Student: The target is a PqqD family protein from Sphingomonadales: MNLTDPITLSEDVVAREVGDETMLLDLASGTYFGLSTVGGRFWQFLEDGMSVTTARDRLLELFEVEAEELDADLTDLLGQLAQQGLIAVP

The starting binder is a nanobody: QVQLVESGGGLVQPGGSLRLSCAASGFNFGVSTMTWVRQAPGKGPEWIAVIRSDGTTYRTDSTKGRFTISRDNAKNTLYLQMTSLKPEDTALYYCAKISPLISGPAYRGPGTQVTVSS

Which part of the target are we looking at?

Tutor: Mostly a helical stretch, where acidic Glu68, Glu69, Asp73 and Asp76 lie among Leu70, Leu74, Leu77 and Gln80. The target site also includes Val65 and Glu66 in a loop, strand residues Glu21 and Phe33 to Leu35, loop residue Ser36, and helical Val38 and Gly39. All structures and binding effects here come from computation, not measurement. Numbering runs sequentially along each chain and follows no antibody scheme.

Student: What does Lys97→Arg do in the nanobody's CDR3?

Tutor: It is predicted to bind more weakly than the parent, meaning the best design so far. The positive charge is preserved, but neither nanobody can be placed reliably on the target, so contacts offer no explanation.

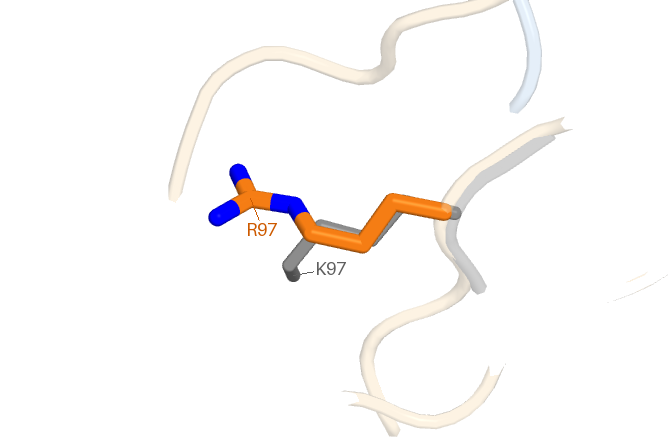
Lys97→Arg, with the old binder laid onto the new pose, the old side chain gray and the new one orange; target residues, blue in close-ups, are too distant to draw. In every panel, a dashed line is a polar contact in that particular model; the text counts only contacts that most of the models share.

Student: And Ile102→Ser, further along CDR3?

Tutor: That variant is inferior by the score. A hydrophobic side chain becomes small and polar, but with both poses uncertain, no lost contact can be named.

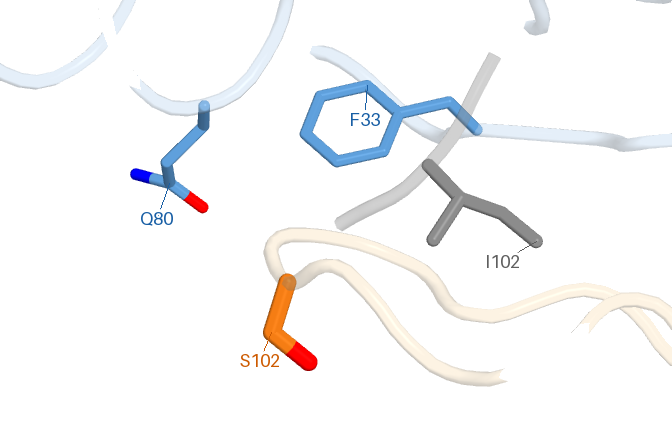
Ile102→Ser near target Phe33 and Gln80, with the old binder laid onto the new pose.

Student: What about Ser99→Lys in the same loop?

Tutor: It is predicted to destabilize the complex. Extra positive charge might seem suited to an acidic site, yet the nanobody still has no dependable placement.

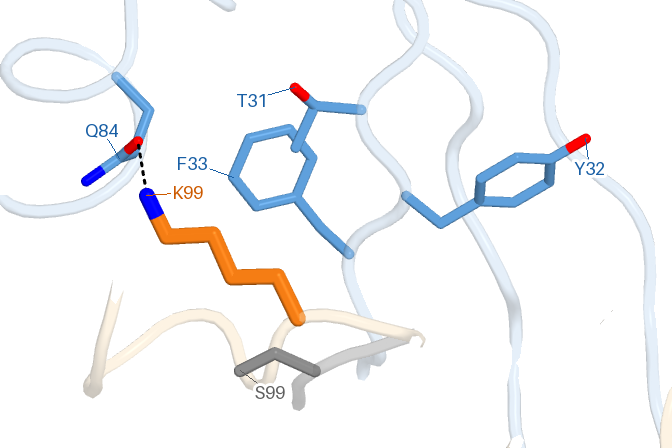
Ser99→Lys near target Thr31, Tyr32, Phe33 and Gln84, with the old binder laid onto the new pose.

Student: How does Lys97→Tyr fare?

Tutor: Weaker binding is predicted. An aromatic ring replaces the charged chain, but the geometry is too uncertain to say why that hurts.

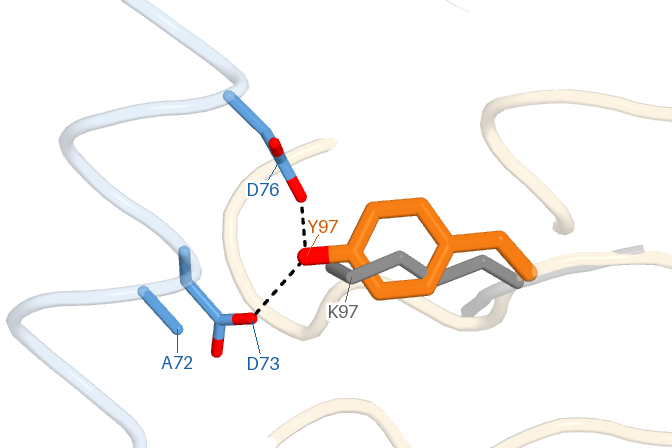
Lys97→Tyr beside target Ala72, Asp73 and Asp76.

Student: Does Ser103→Asp in CDR3 change anything?

Tutor: By the score, it is about level with the parent. The pose is unresolved with or without the added negative charge, and the starting sequence remains the parent.

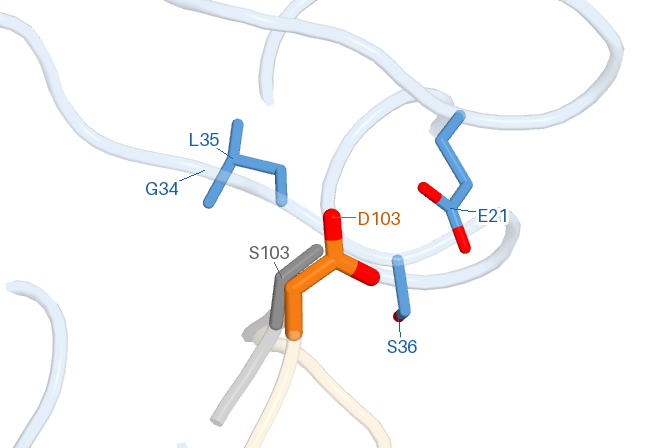
Ser103→Asp with target Glu21, Gly34, Leu35 and Ser36.

Student: What happens with Ser53→Leu in CDR2?

Tutor: The modelled interface improves, and this variant becomes the parent. There is now a credible pose, in which Leu53 rests against target Glu66 and Glu69. Glutamate has a hydrocarbon stem beneath its charged tip, and leucine probably covers those stems better than a small serine can.

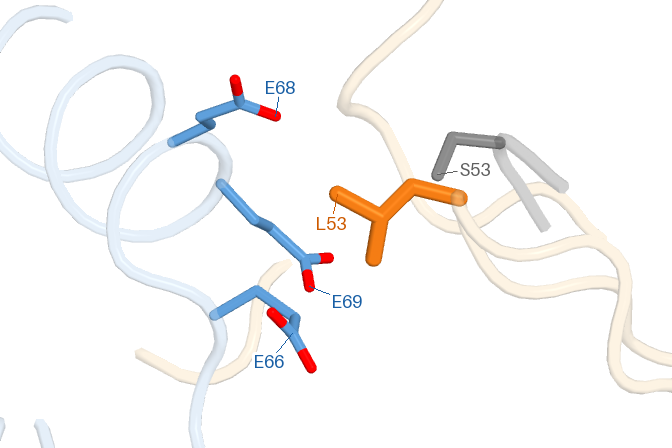
Ser53→Leu beside target Glu66, Glu68 and Glu69.

Student: With Leu53 in place, what does Ile102→Asn do?

Tutor: It is predicted to bind far more weakly. The parent's Ile102 lies against target Phe33, whereas the asparagine variant has no reliable pose. A short polar amide is probably a poor substitute for that nonpolar contact with the ring.

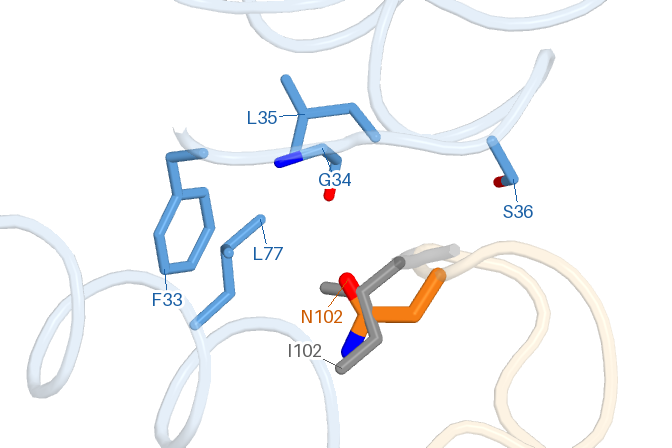
Ile102→Asn with target Phe33 to Ser36 and Leu77.

Student: And Ile102→Arg?

Tutor: This one is predicted to bind more tightly, so Arg102 joins Leu53 in the parent. It keeps the contact with target Phe33 and adds hydrogen bonds to the target's Gly34 backbone and Gln80. Arginine's long stem seems to stand in for isoleucine while its tip reaches polar partners. Next door, binder Ser103 trades its hydrogen bond to target Glu21 for packing against Glu21 and Leu35.

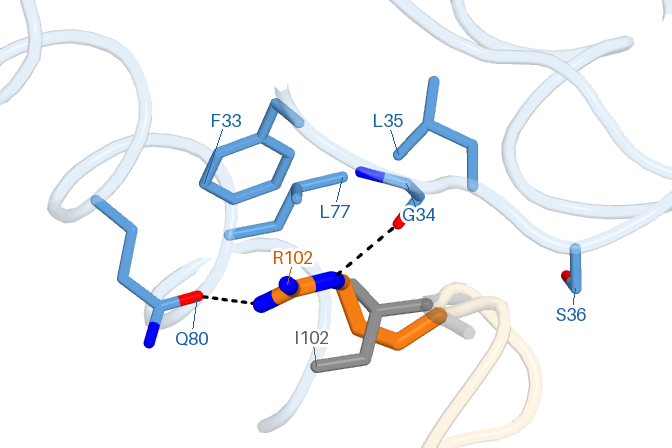
Ile102→Arg with target Phe33 to Ser36, Leu77 and Gln80.

Student: What comes of Leu101→Val, also in CDR3?

Tutor: The modelled interface deteriorates. Leu101 nestles among target Val38, Gly39, Leu70, Asp73, Leu74 and Leu77, while its backbone hydrogen-bonds to target Ser36. Valine keeps the backbone bonds but no longer reaches Val38 or Leu70, which suggests it is too short to fill this largely hydrophobic pocket.

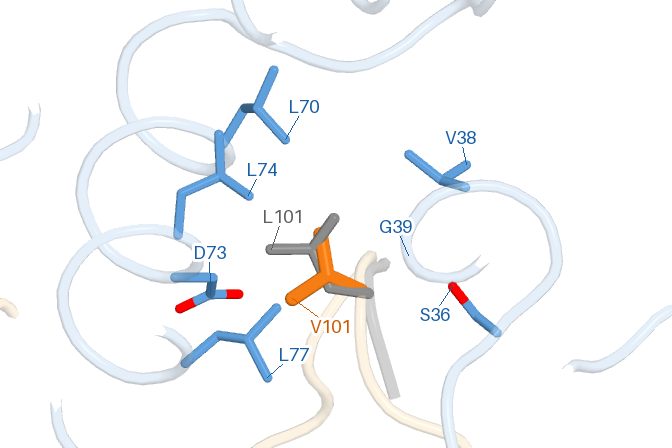
Leu101→Val among target Ser36, Val38, Gly39, Leu70, Asp73, Leu74 and Leu77.

Student: How about Pro100→Leu, one residue earlier?

Tutor: It is predicted to stabilize the complex and is carried forward. Proline touches target Glu69 and Asp73; leucine packs against Val65, Glu69 and Leu70. Its backbone keeps a hydrogen bond to target Ser36 and gains one to Asp73, plausibly because leucine has the backbone NH that proline lacks.

Elsewhere, binder Arg52 gains a salt bridge to target Glu69 and binder Arg102 reaches target Leu77, while binder Ser99 loses its packing against Asp73. The benefit may be spread over several of these changes.

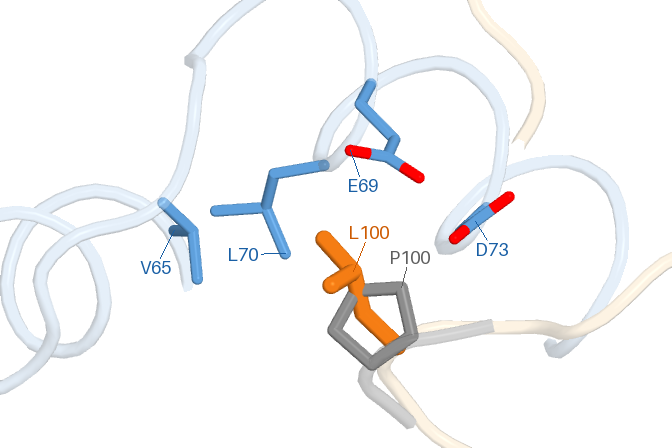
Pro100→Leu beside target Val65, Glu69, Leu70 and Asp73.

Student: What does Thr33→Tyr in CDR1 do to this new parent?

Tutor: The variant is far inferior by the score. Binder Thr33 hydrogen-bonds to target Glu69 through both backbone and side chain, and with tyrosine the pose becomes uncertain. The bulky ring probably cannot put its hydroxyl where threonine's sits.

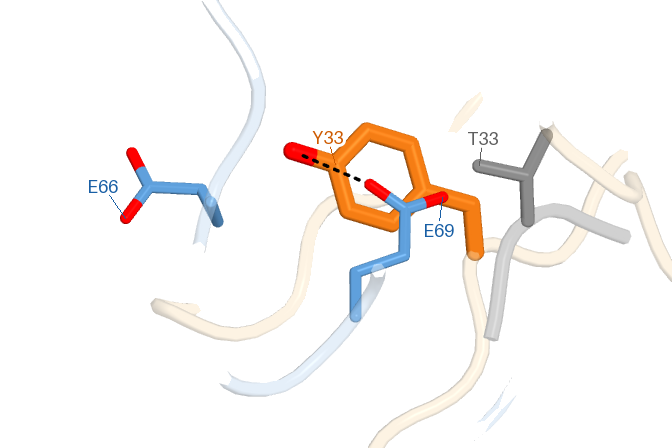
Thr33→Tyr near target Glu66 and Glu69.

Student: And Leu100→Gly, back in CDR3?

Tutor: Much weaker binding is predicted, and no trustworthy pose remains. Glycine has no side chain to cover target Val65, Glu69 and Leu70. Its flexibility may also loosen the backbone that bonds to target Ser36 and Asp73.

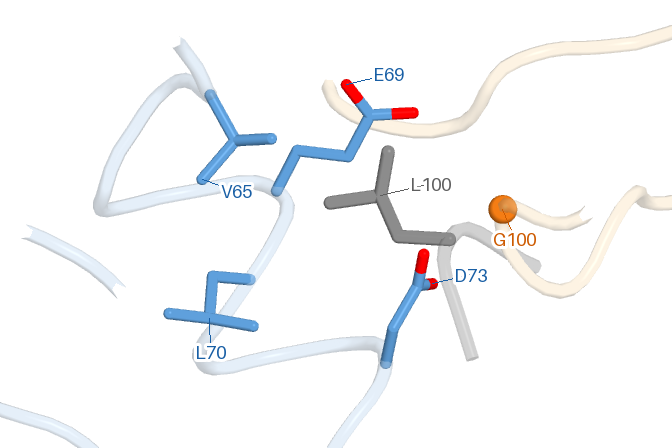
Leu100→Gly laid onto the parent's pose, with target Val65, Glu69, Leu70 and Asp73.

Student: What is the effect of Lys97→Asn?

Tutor: The modelled interface deteriorates sharply. In this parent, Lys97 forms salt bridges with target Asp73 and Asp76. Asparagine, shorter and neutral, makes no consistent target contact, and the pose shifts, so lysine appears to help position the nanobody. Charge may not be everything, since arginine is also inferior here in the starting sequence.

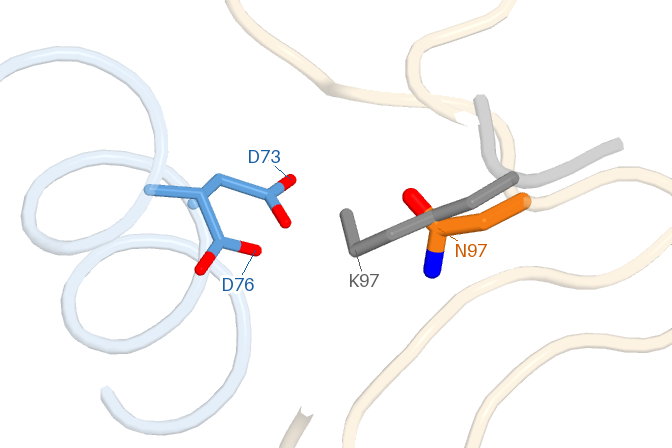
Lys97→Asn with target Asp73 and Asp76.

Student: How does Ser99→Lys behave in the current parent?

Tutor: It is predicted to destabilize the complex greatly. Ser99 only grazes target Asp73, yet with lysine the nanobody loses its well-defined placement. So slight a contact explains little, though there may simply be no room for a long side chain.

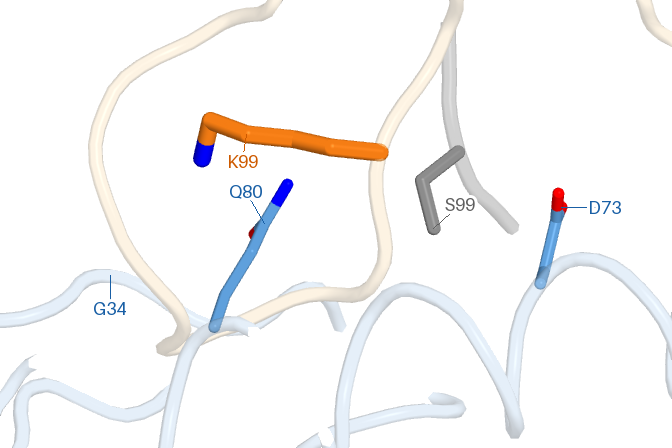
Ser99→Lys laid onto the parent's pose, with target Gly34, Asp73 and Gln80.

Student: What about Arg102→Asn?

Tutor: It is inferior by the score. Asparagine still hydrogen-bonds to target Gln80, but gives up the packing against Phe33 and Leu77 and the bond to Gly34's backbone. Together with the earlier serine and asparagine variants, this suggests that the position needs reach and nonpolar surface.

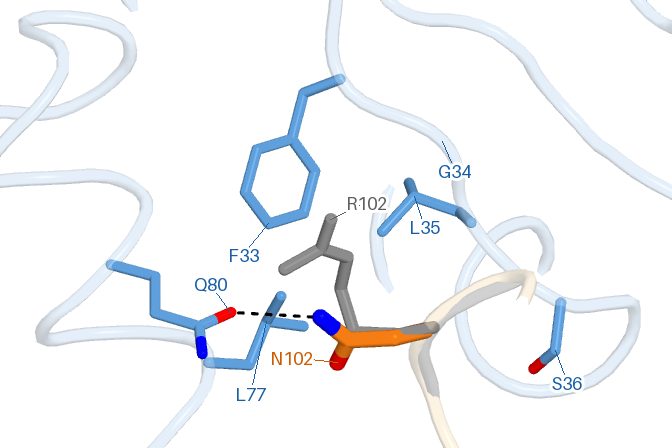
Arg102→Asn with target Phe33 to Ser36, Leu77 and Gln80.

Student: How does Ser32→Arg in CDR1 turn out?

Tutor: The variant is predicted to bind much more weakly. Binder Ser32 hardly meets target Glu69, while arginine packs against target Asp73 and forms salt bridges with Asp73 and Asp76. New hydrogen bonds also link binder Ser99 and the Leu101 backbone to Asp73, and binder Ser103 to the backbone of target Leu35.

However, the salt bridges from binder Arg52 to Glu69 and from binder Lys97 to Asp73 disappear. The new arginine may compete with Lys97 for the same acids, so added contacts need not mean a net gain.

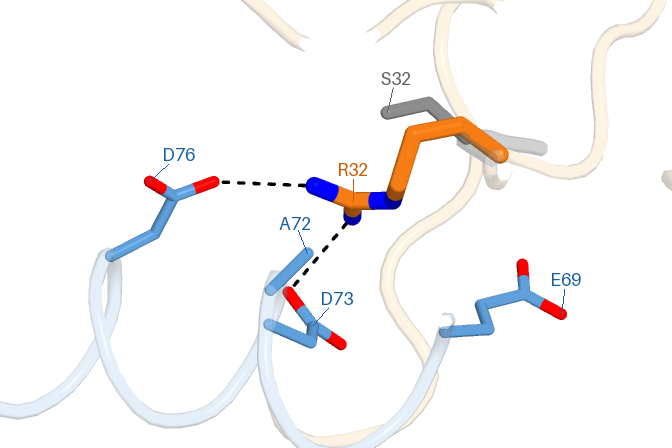
Ser32→Arg near target Glu69, Ala72, Asp73 and Asp76.

Student: And Leu101→Ile?

Tutor: By the score, it is far inferior. Isoleucine touches the same target residues and keeps the backbone bonds to Ser36, although binder Arg102 loses its hydrogen bond to the backbone of target Gly34. Branching closer to the backbone might nudge the loop, but the contacts do not fully explain so large an effect.

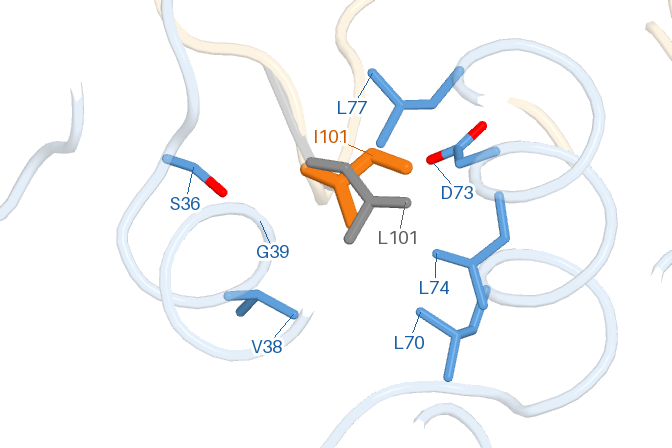
Leu101→Ile among target Ser36, Val38, Gly39, Leu70, Asp73, Leu74 and Leu77.

Student: What does Leu100→Glu do?

Tutor: Strong destabilization of the complex is predicted, with no dependable pose. Where leucine covers target Val65 and Leu70, glutamate would put a charge against nonpolar surface, and nearby target Glu69 and Asp73 would probably repel it.

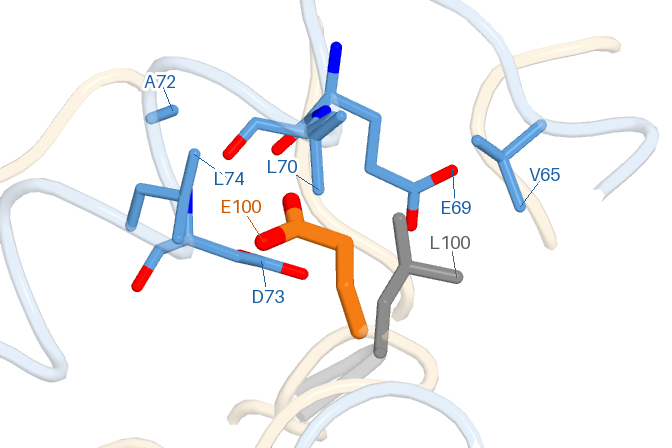
Leu100→Glu laid onto the parent's pose, with target Val65, Glu69, Leu70, Ala72, Asp73 and Leu74.

Student: Which design comes out best overall?

Tutor: The one carrying Ser53→Leu + Pro100→Leu + Ile102→Arg. It is predicted to bind far more tightly than the start, though its interface is modelled with only moderate confidence.

Its sequence is: QVQLVESGGGLVQPGGSLRLSCAASGFNFGVSTMTWVRQAPGKGPEWIAVIRLDGTTYRTDSTKGRFTISRDNAKNTLYLQMTSLKPEDTALYYCAKISLLRSGPAYRGPGTQVTVSS

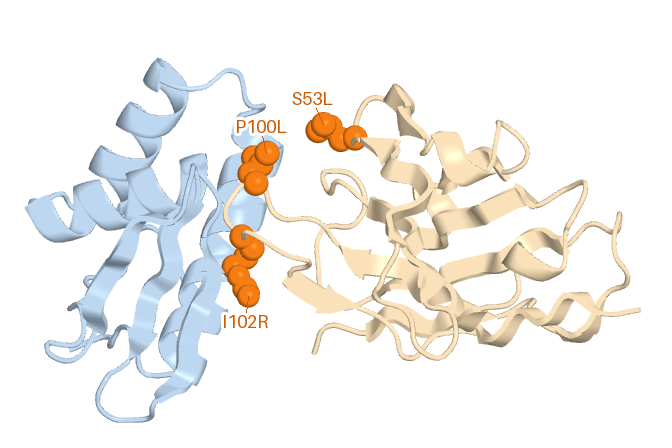
The final complex, with the target pale blue, the binder pale orange and the side chains that differ from the start as orange spheres.

Student: So what does this target want from a binder?

Tutor: The predictions favor a CDR3 with a hydrophobic centre and backbone hydrogen bonds to target Gly34, Ser36 and Asp73. Leucine suits binder position 100, against target Val65 and Leu70, and position 101, in the pocket by target Val38, Leu74 and Leu77. Position 102 does best with arginine, which both packs against target Phe33 and bonds to Gly34 and Gln80. Binder Ser103, Ala106 and Tyr107 add contacts nearby.

Along the acidic helix, they favor binder Lys97 paired with target Asp73 and Asp76, binder Thr33 and Arg52 as polar partners for target Glu69, and leucine at 53 lying against target Glu66 and Glu69.

They disfavor glycine or an acid at binder position 100, valine or isoleucine at 101, short polar residues at 102, a bulky ring at 33 and the tested replacements for Lys97. They also disfavor long, positive side chains at 32 and 99: even on this acidic surface, the value of a charge appears to depend on where it sits.